Designing a minibinder against a YafO family toxin

The target is a type II toxin-antitoxin system YafO family toxin from Pseudomonadaceae.

Target sequence: MKAIVRINPRTYDSFFAPVAKQYPGLIDKLIRDFKRYVDSDRNYQPSYFGRDCPYVEPPLAYSSRLMHLHLNLSPSGFPHSKPRNDRTSDTALVYVRGELDDYQYSLLAVFHPDAHHLARDSKMMNYLARIAKDFREEY

Starting binder sequence: NVDFSEFEDFDDFFEDYEENPDEYEPDFEKYLEENGYPTGLDPDDLSDDDKGKYGDLYMQALRQYYEEKAQ

Folding the sequences together gives this model.
Amino acid sequence: MKAIVRINPRTYDSFFAPVAKQYPGLIDKLIRDFKRYVDSDRNYQPSYFGRDCPYVEPPLAYSSRLMHLHLNLSPSGFPHSKPRNDRTSDTALVYVRGELDDYQYSLLAVFHPDAHHLARDSKMMNYLARIAKDFREEY
Amino acid sequence: NVDFSEFEDFDDFFEDYEENPDEYEPDFEKYLEENGYPTGLDPDDLSDDDKGKYGDLYMQALRQYYEEKAQ
């Protein structure tokens, strides 16, 4: 029915707490907006939500279905004239959807800044991918 | 230090890879480079079809890596 969206407790301290200090209220807003986004089959898109696509490497990130959603944390968000697939940034929300319970979502990280550079760190990506795999085995 | 011959098949190896990726990743990255696989691709520069293509390619590379090590 409606999605259940939660910050993953294993990743909060490393991947959410720093950005929560920099942007007070962001994490609560992100949970509410992401839930509405997925509940609407992604038809509802806040102006700060951009391209939403899978990671393709390392192999475990691909097999565990890690996704990233570009975020524009500037006050204006992405320009309305920019097509959705062109809305990229150096900030990304990393998340995973449940395998059996496909209304369950785990938010794993906000990569900020330099999201593209962070995504090339295979050790960190494999760490997040293992957590995503564990989530998908549970849900 | 891993004895690949003790794995029954790729699926058995992959379960251990999933639990212990850091034990394999440096050697697998070397394998990718030595065998001419593209690395460091930006998924934001790939079409939806190419994302699936390259994701599948890296999974097949991992299978080939296992098969060569298990000989």
């Amino acid at each position: 029915m409606k999605a259940i969206v939660r910050i993953n407790p294993r990743t909060y301290d490393s991947f959410f707490a720093p950005v929560a200090k920099q942007y007070p209220g962001l994490i609560d807003k992100l949970i509410r907006d992401f839930k509405r986004y997925v509940d609407s089959d992604r038809n509802y898109q806040p102006s700060y939500f951009g391209r939403d696509c899978p990671y393709v490497e390392p192999p475990l990130a691909y097999s565990s279905r890690l996704m990233h959603l570009h975020l524009n944390l500037s006050p204006s968000g992405f320009p309305h004239s920019k097509p959705r697939n062109d809305r990229t940034s150096d900030t990304a929300l990393v998340y995973v959807r449940g395998e059996l319970d496909d209304y369950q979502y785990s938010l794993l990280a906000v990569f900020h800044p330099d999201a593209h550079h962070l995504a090339r760190d295979s050790k960190m990506m494999n760490y997040l991918a293992r957590i995503a795999k564990d989530f998908r085995e549970e849900y | 230090n891993v004895d690949f011959s003790e794995f029954e098949d790729f699926d058995d190896f992959f379960e251990d890879y999933e639990e212990n990726p850091d034990e394999y990743e440096p050697d697998f990255e070397k394998y990718l480079e030595e065998n001419g696989y593209p690395t460091g691709l930006d998924p934001d520069d790939l079409s939806d079809d190419d994302k699936g293509k390259y994701g599948d390619l890296y999974m097949q590379a991992l299978r080939q890596y296992y098969e060569e090590k298990a000989q």

Every structure and binding outcome described here is computed by a prediction model rather than measured.

What happens when the first candidate introduces D56F in the binder's third helix? Computed binding goes down. Binder Asp56 hydrogen bonds to target Tyr62, and with phenylalanine there the model cannot place the binder reliably. The ring has no oxygen to accept that bond, which may account for the loss. The starting design stays.

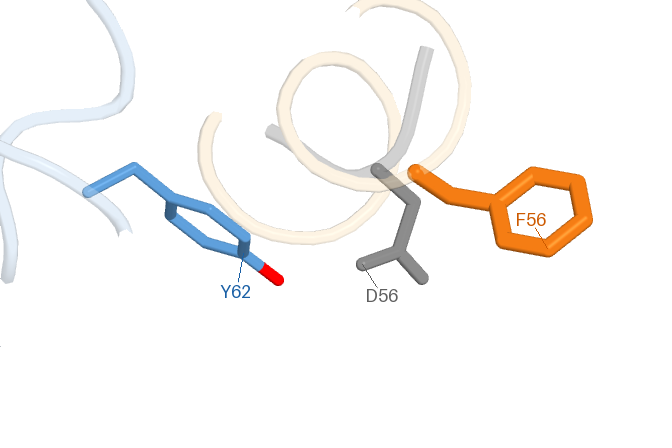
D56F beside target Tyr62, overlaid on the earlier pose, with the old side chain gray, the new one orange and target residues blue. These views use one predicted model apiece and draw its polar contacts as dashes; the text counts only contacts that most of the models share.

How does M59Y, in the same helix, fare? This candidate is predicted to bind more weakly than the starting design and is dropped. Binder Met59 rests against target Pro59, Tyr62 and Ser63, whereas the tyrosine version has no dependable modelled position. A flexible methionine probably fits this helical patch in a way that a broad, rigid ring cannot.

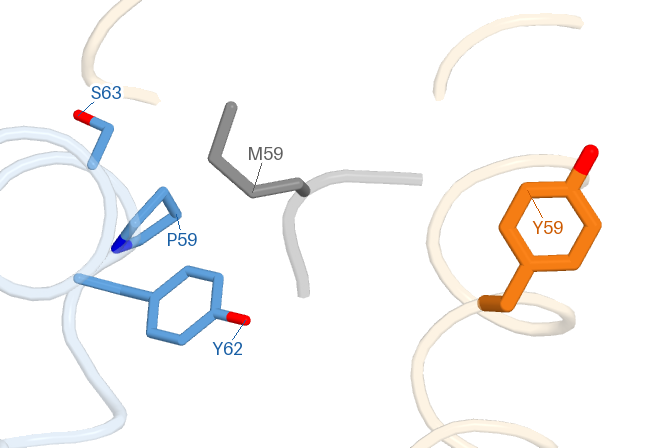
M59Y overlaid on the earlier pose, with target Pro59, Tyr62 and Ser63.

What does Y17Q do in the first helix? It makes the design less likely to bind, by the model, and is not kept. Binder Tyr17 only grazes target Pro59, Leu60 and Asn126, yet with glutamine the arrangement of the complex becomes uncertain. Such light contacts do not explain the result, though the ring might help support the binder's own fold.

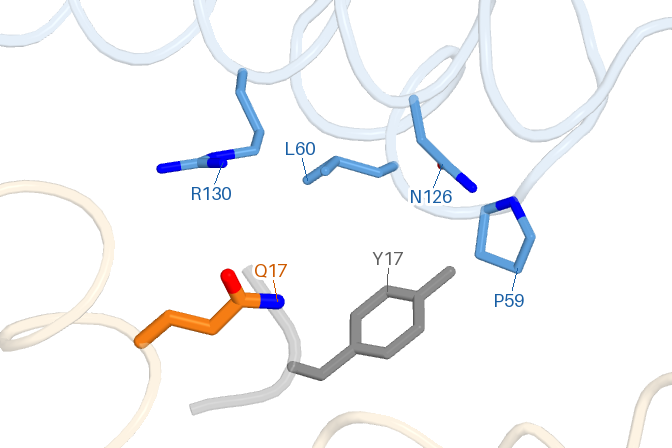
Y17Q overlaid on the earlier pose, near target Pro59, Leu60, Asn126 and Arg130.

What follows from making D22N+E25M together in the second helix? Computed binding rises sharply, and this becomes the best design so far. Binder Asp22 hardly reaches target Lys123, but Asn22 lies against Lys123 and Asn126, hydrogen bonding to the former's backbone and to the latter. Binder Met25 gives up the hydrogen bond that Glu25 makes to target Asn126, keeps contact with Ser122 and adds Lys123.

An amide can donate hydrogen bonds where a carboxylate cannot, and methionine can lie along the carbon stem of a lysine. Either could help, and since the changes arrive together, neither can take the credit alone.

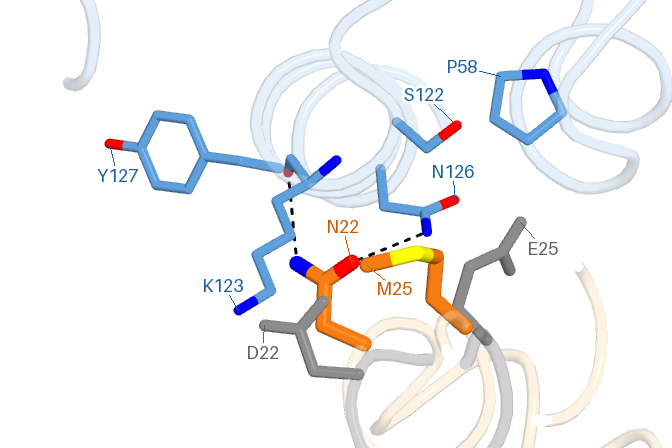
D22N+E25M among target Pro58, Ser122, Lys123, Asn126 and Tyr127.

With that pair carried forward, what is the effect of D44Q in the loop before the third helix? It is predicted to destabilize the complex greatly and is set aside. Binder Asp44 hydrogen bonds to target His68 and His70, has a backbone hydrogen bond with Arg51, and sits against Arg51 and His70. The glutamine version finds no convincing placement, suggesting that these strand histidines suit a short, charged acceptor better than a longer, neutral one.

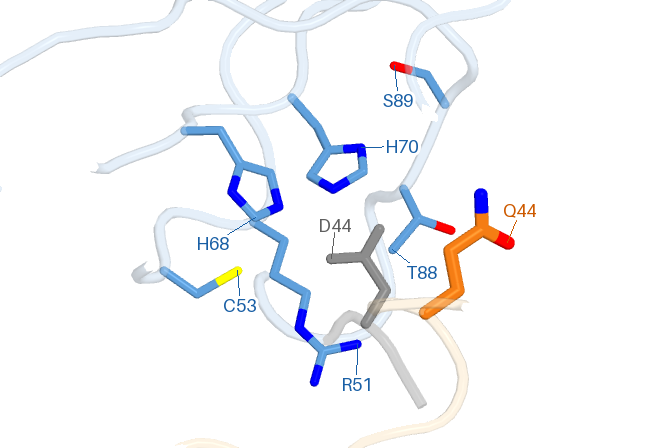
D44Q with target Arg51, His68, His70 and Thr88.

How does the second helix take M25D? The candidate is far inferior by the score, so methionine stays. Binder Met25 leans on target Ser122 and Lys123, while aspartate leaves the model unsure where the binder sits. An acid near a lysine might look attractive, but aspartate is probably too short and polar to reproduce the packing.

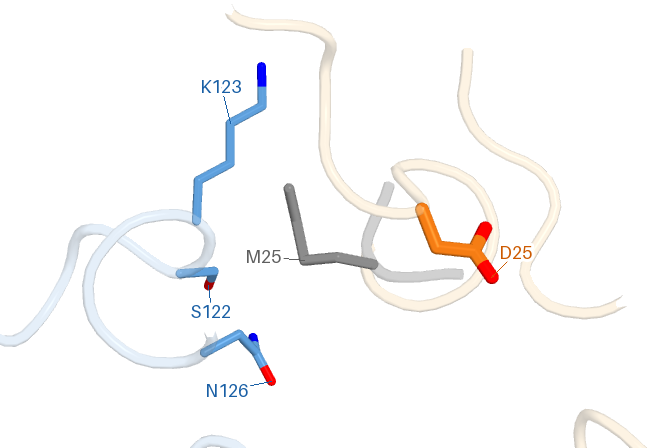
M25D next to target Ser122, Lys123 and Asn126.

What comes of E18Y in the first helix? Predicted binding is weaker, and the change is discarded. Like Glu18, binder Tyr18 touches target Leu60 and Lys133, and it adds a hydrogen bond to Asp134 and a backbone hydrogen bond with Arg130. Elsewhere, however, binder Asn22 loses its packing against target Asn126, as does binder Met25 against target Ser122. Accommodating the ring may come at the expense of the second helix.

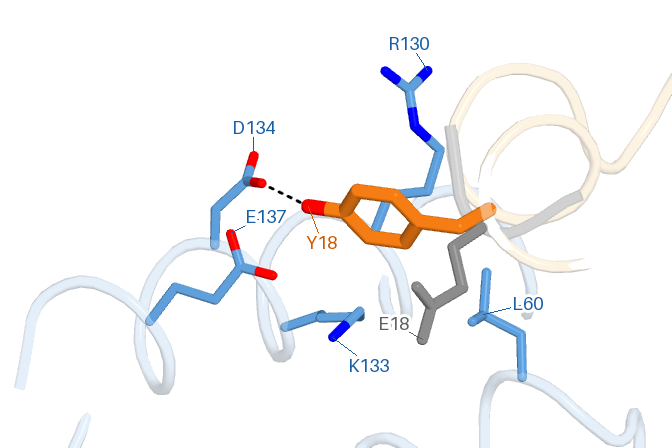
E18Y with target Leu60, Arg130, Lys133 and Asp134.

Where does E19Y+N22Q leave the design? By the model it is much less likely to bind, and neither change is kept. In the best design so far, binder Glu19 forms salt bridges with target Arg130 and Lys133, and binder Asn22 hydrogen bonds to target Lys123 and Asn126. The candidate yields no trustworthy complex. Removing the charge, lengthening the amide or both could be responsible.

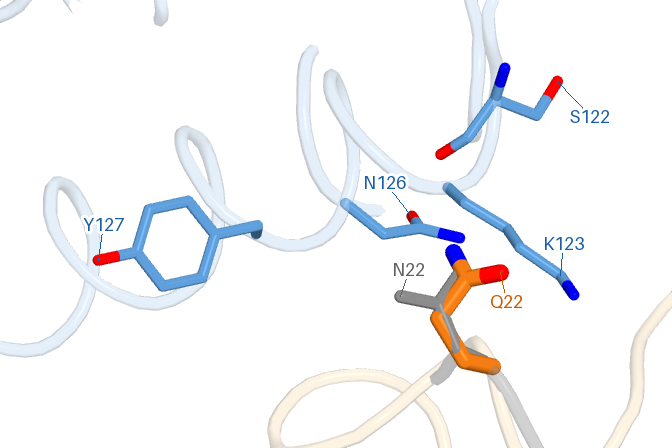
N22Q overlaid on the earlier pose, with target Ser122, Lys123, Asn126 and Tyr127.

What about D42N, which turns an acid in the binder's loop into an amide? Computed binding falls steeply, so aspartate is retained. Binder Asp42 hydrogen bonds to target His116, whereas Asn42 merely brushes it. The side chains are nearly the same size, which points to the charged carboxylate being the better partner for this histidine.

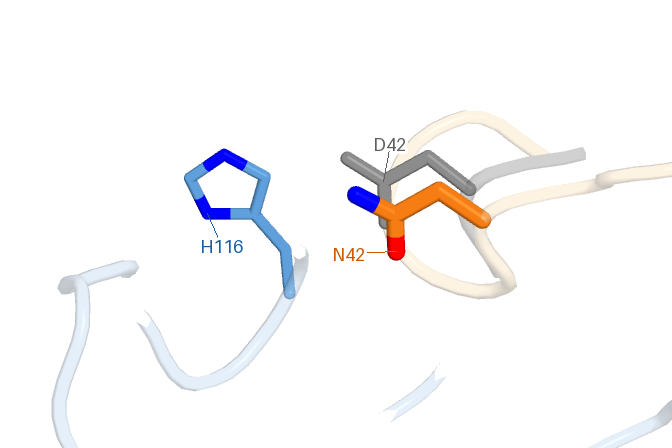
D42N beside target His116.

How does Y17V in the first helix compare with the best design so far? It is predicted to bind far more weakly and is dropped. Both side chains touch target Leu60. With valine, binder Phe14 also reaches Leu60, and binder Tyr58 gains a hydrogen bond to target Glu57. But binder Glu18 leaves Leu60, and binder Asn22 loses its hydrogen bonds to target Lys123 and Asn126. Together with Y17Q, this suggests that the large ring helps hold neighboring residues in position.

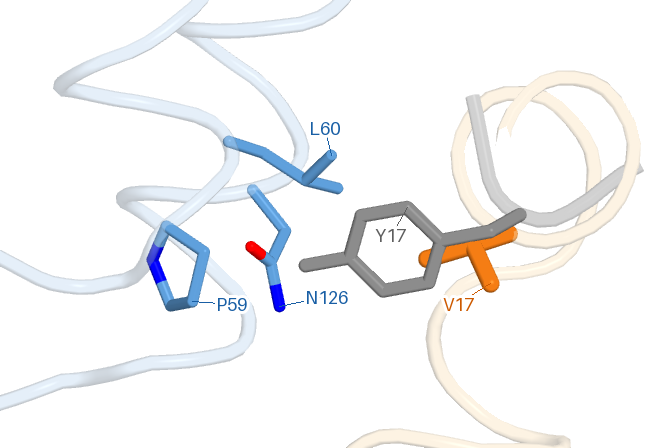
Y17V near target Pro59, Leu60 and Asn126.

What does K51L in the third helix bring? It is predicted to stabilize the complex and joins the best design so far. Binder Lys51 lies against target Cys53, Pro54 and Val56, and leucine keeps Cys53 and Val56. Backbone hydrogen bonding with target Arg51 shifts from binder Asp44 to binder Pro43 and Leu46, and binder Tyr17 gains a hydrogen bond to the backbone of target Leu60.

There are costs: binder Met25 parts from target Ser122, and binder Leu41 loses its backbone bond with target Glu57. Still, leucine plausibly suits this largely nonpolar patch, and it removes a positive charge that sits close to target Arg51 in the starting design.

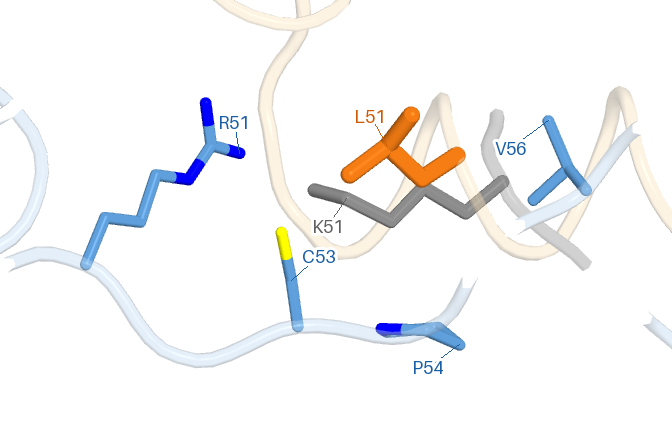
K51L against target Arg51, Cys53, Pro54 and Val56.

Building on that design, what does N22K do in the second helix? It makes binding much less likely, by the model, so asparagine stays. Binder Asn22 packs and hydrogen bonds with target Lys123 and Asn126, while Lys22 holds no lasting contact. Binder Tyr17 and Pro21 also come away from target Leu60. A long, positive side chain is probably a poor match beside target Lys123, and it cannot both donate and accept hydrogen bonds as the amide can.

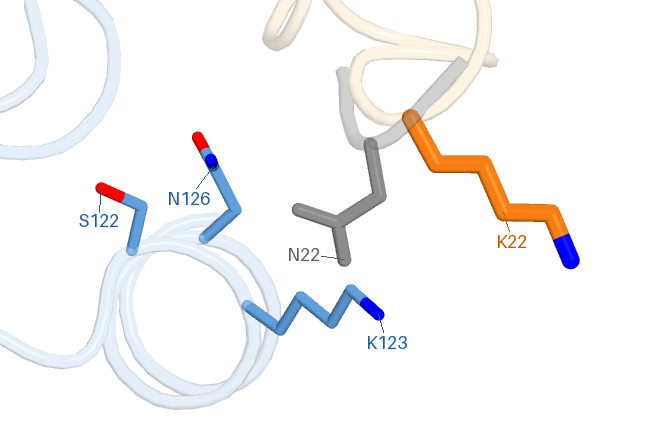
N22K with target Ser122, Lys123 and Asn126.

What if L51E places an acid in the third helix? The result is inferior by the score, and leucine remains. Binder Glu51 keeps the contacts with target Cys53 and Val56, adds Pro54 and forms a salt bridge with target Arg51. The first helix also gains contacts with target Pro59 and Lys133. However, backbone hydrogen bonds disappear between binder Pro43 and target Arg51, and between binder Gly52 and target Tyr62. Since leucine outranks both lysine and glutamate, partly burying a charge here may cost more than a salt bridge returns.

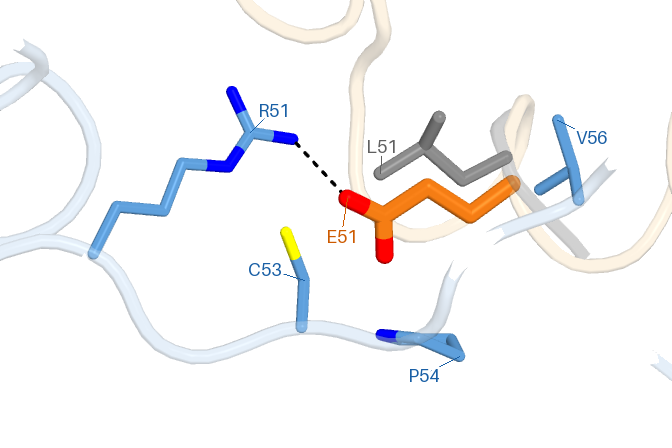
L51E against target Arg51, Cys53, Pro54 and Val56.

How does D56F behave when made on the present best design so far? Computed binding goes down, as it did from the start, and the change is left out. Binder Asp56 both hydrogen bonds to and rests on target Tyr62, but Phe56 scarcely meets it, and binder Gly52 loses its backbone bond to that tyrosine. Both attempts suggest that a small polar partner serves here better than another aromatic ring.

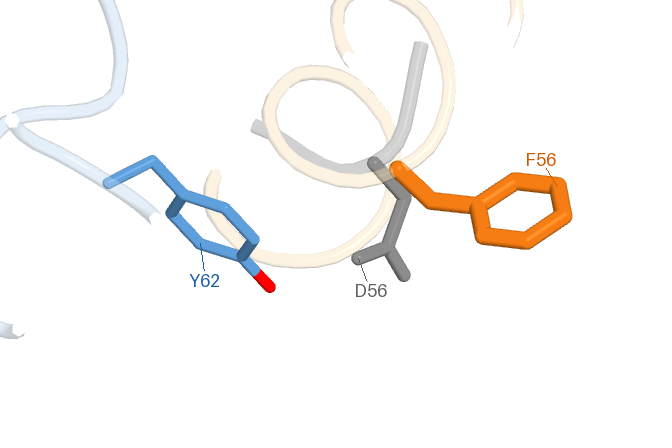
D56F next to target Tyr62.

What is the result of reversing a charge in the first helix with E18K? The candidate is predicted to bind more tightly and becomes the best design so far. Binder Lys18 touches target Leu60 and Lys133 as Glu18 does, without the backbone hydrogen bond to Arg130. Binder Met25 regains target Ser122, while binder Tyr17 loses its bond to the Leu60 backbone and binder Glu19 comes near the like charge of target Glu137. These mixed shifts do not clearly explain the gain.

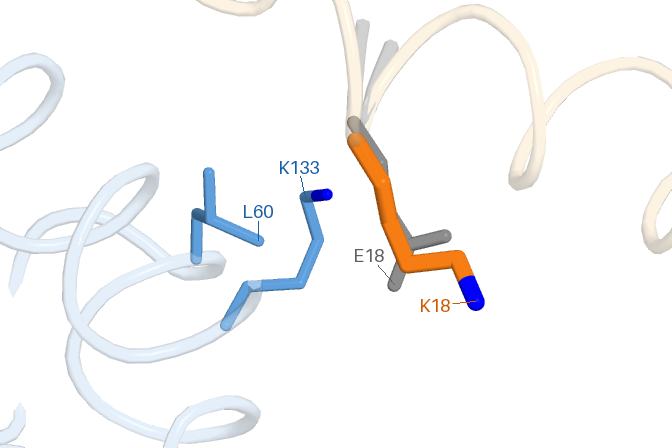
E18K with target Leu60 and Lys133.

How does P21L in the second helix turn out? It is predicted to destabilize the complex severely and is not adopted. Binder Pro21 nestles against target Leu60, Asn126 and Arg130, and with leucine the model settles on no reliable binding position. The compact ring may both fit this spot and fix the local backbone shape, which a larger, more flexible leucine would not.

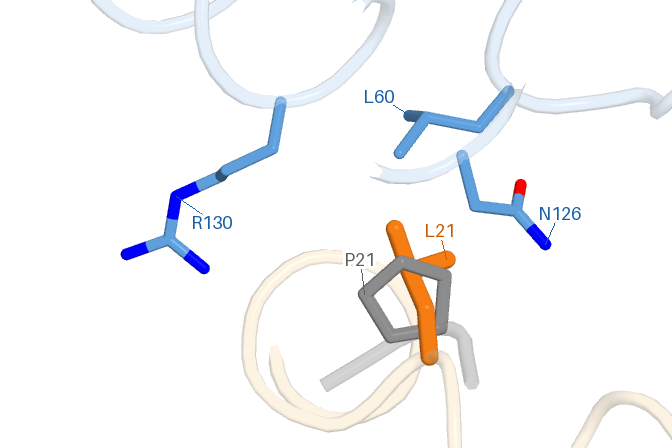
P21L overlaid on the earlier pose, with target Leu60, Asn126 and Arg130.

The best design overall carries E18K+D22N+E25M+K51L. It is far superior to the starting design by the score, and its interface is predicted with confidence.

Final binder sequence: NVDFSEFEDFDDFFEDYKENPNEYMPDFEKYLEENGYPTGLDPDDLSDDDLGKYGDLYMQALRQYYEEKAQ

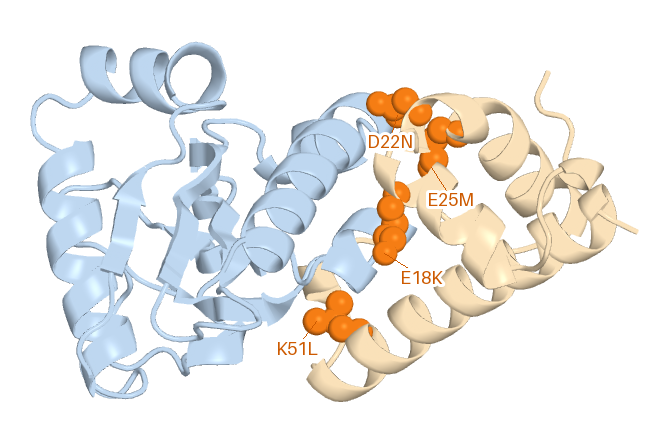
The whole final complex, with the target pale blue, the binder pale orange and the side chains that differ from the start as orange spheres.

Against target Leu60 and the helical surface from Ser122 to Lys133, the predictions favor a binder with compact Pro21, a short neutral amide at position 22 and a flexible nonpolar methionine at 25. They also favor a large aromatic at 17 and lysine over glutamate or tyrosine at 18. Binder Glu19 supplies a salt bridge to target Lys133, though its contribution is never tested alone.

In the binder's loop, the predictions favor aspartates at 42 and 44, near the target's histidines, while backbone hydrogen bonds reach target Arg51 and Glu57. In the third helix they favor nonpolar leucine at 51 against target Cys53 and Val56, a small hydrogen bond acceptor at 56 for target Tyr62, and pliable methionine at 59.

By the model, the things to avoid are aromatic rings at binder positions 18, 56 and 59, amides in place of those loop aspartates, a smaller residue at 17, leucine at 21, lysine at 22, aspartate at 25 and either charge at 51. New local contacts do not guarantee tighter predicted binding, especially when existing ones are lost elsewhere.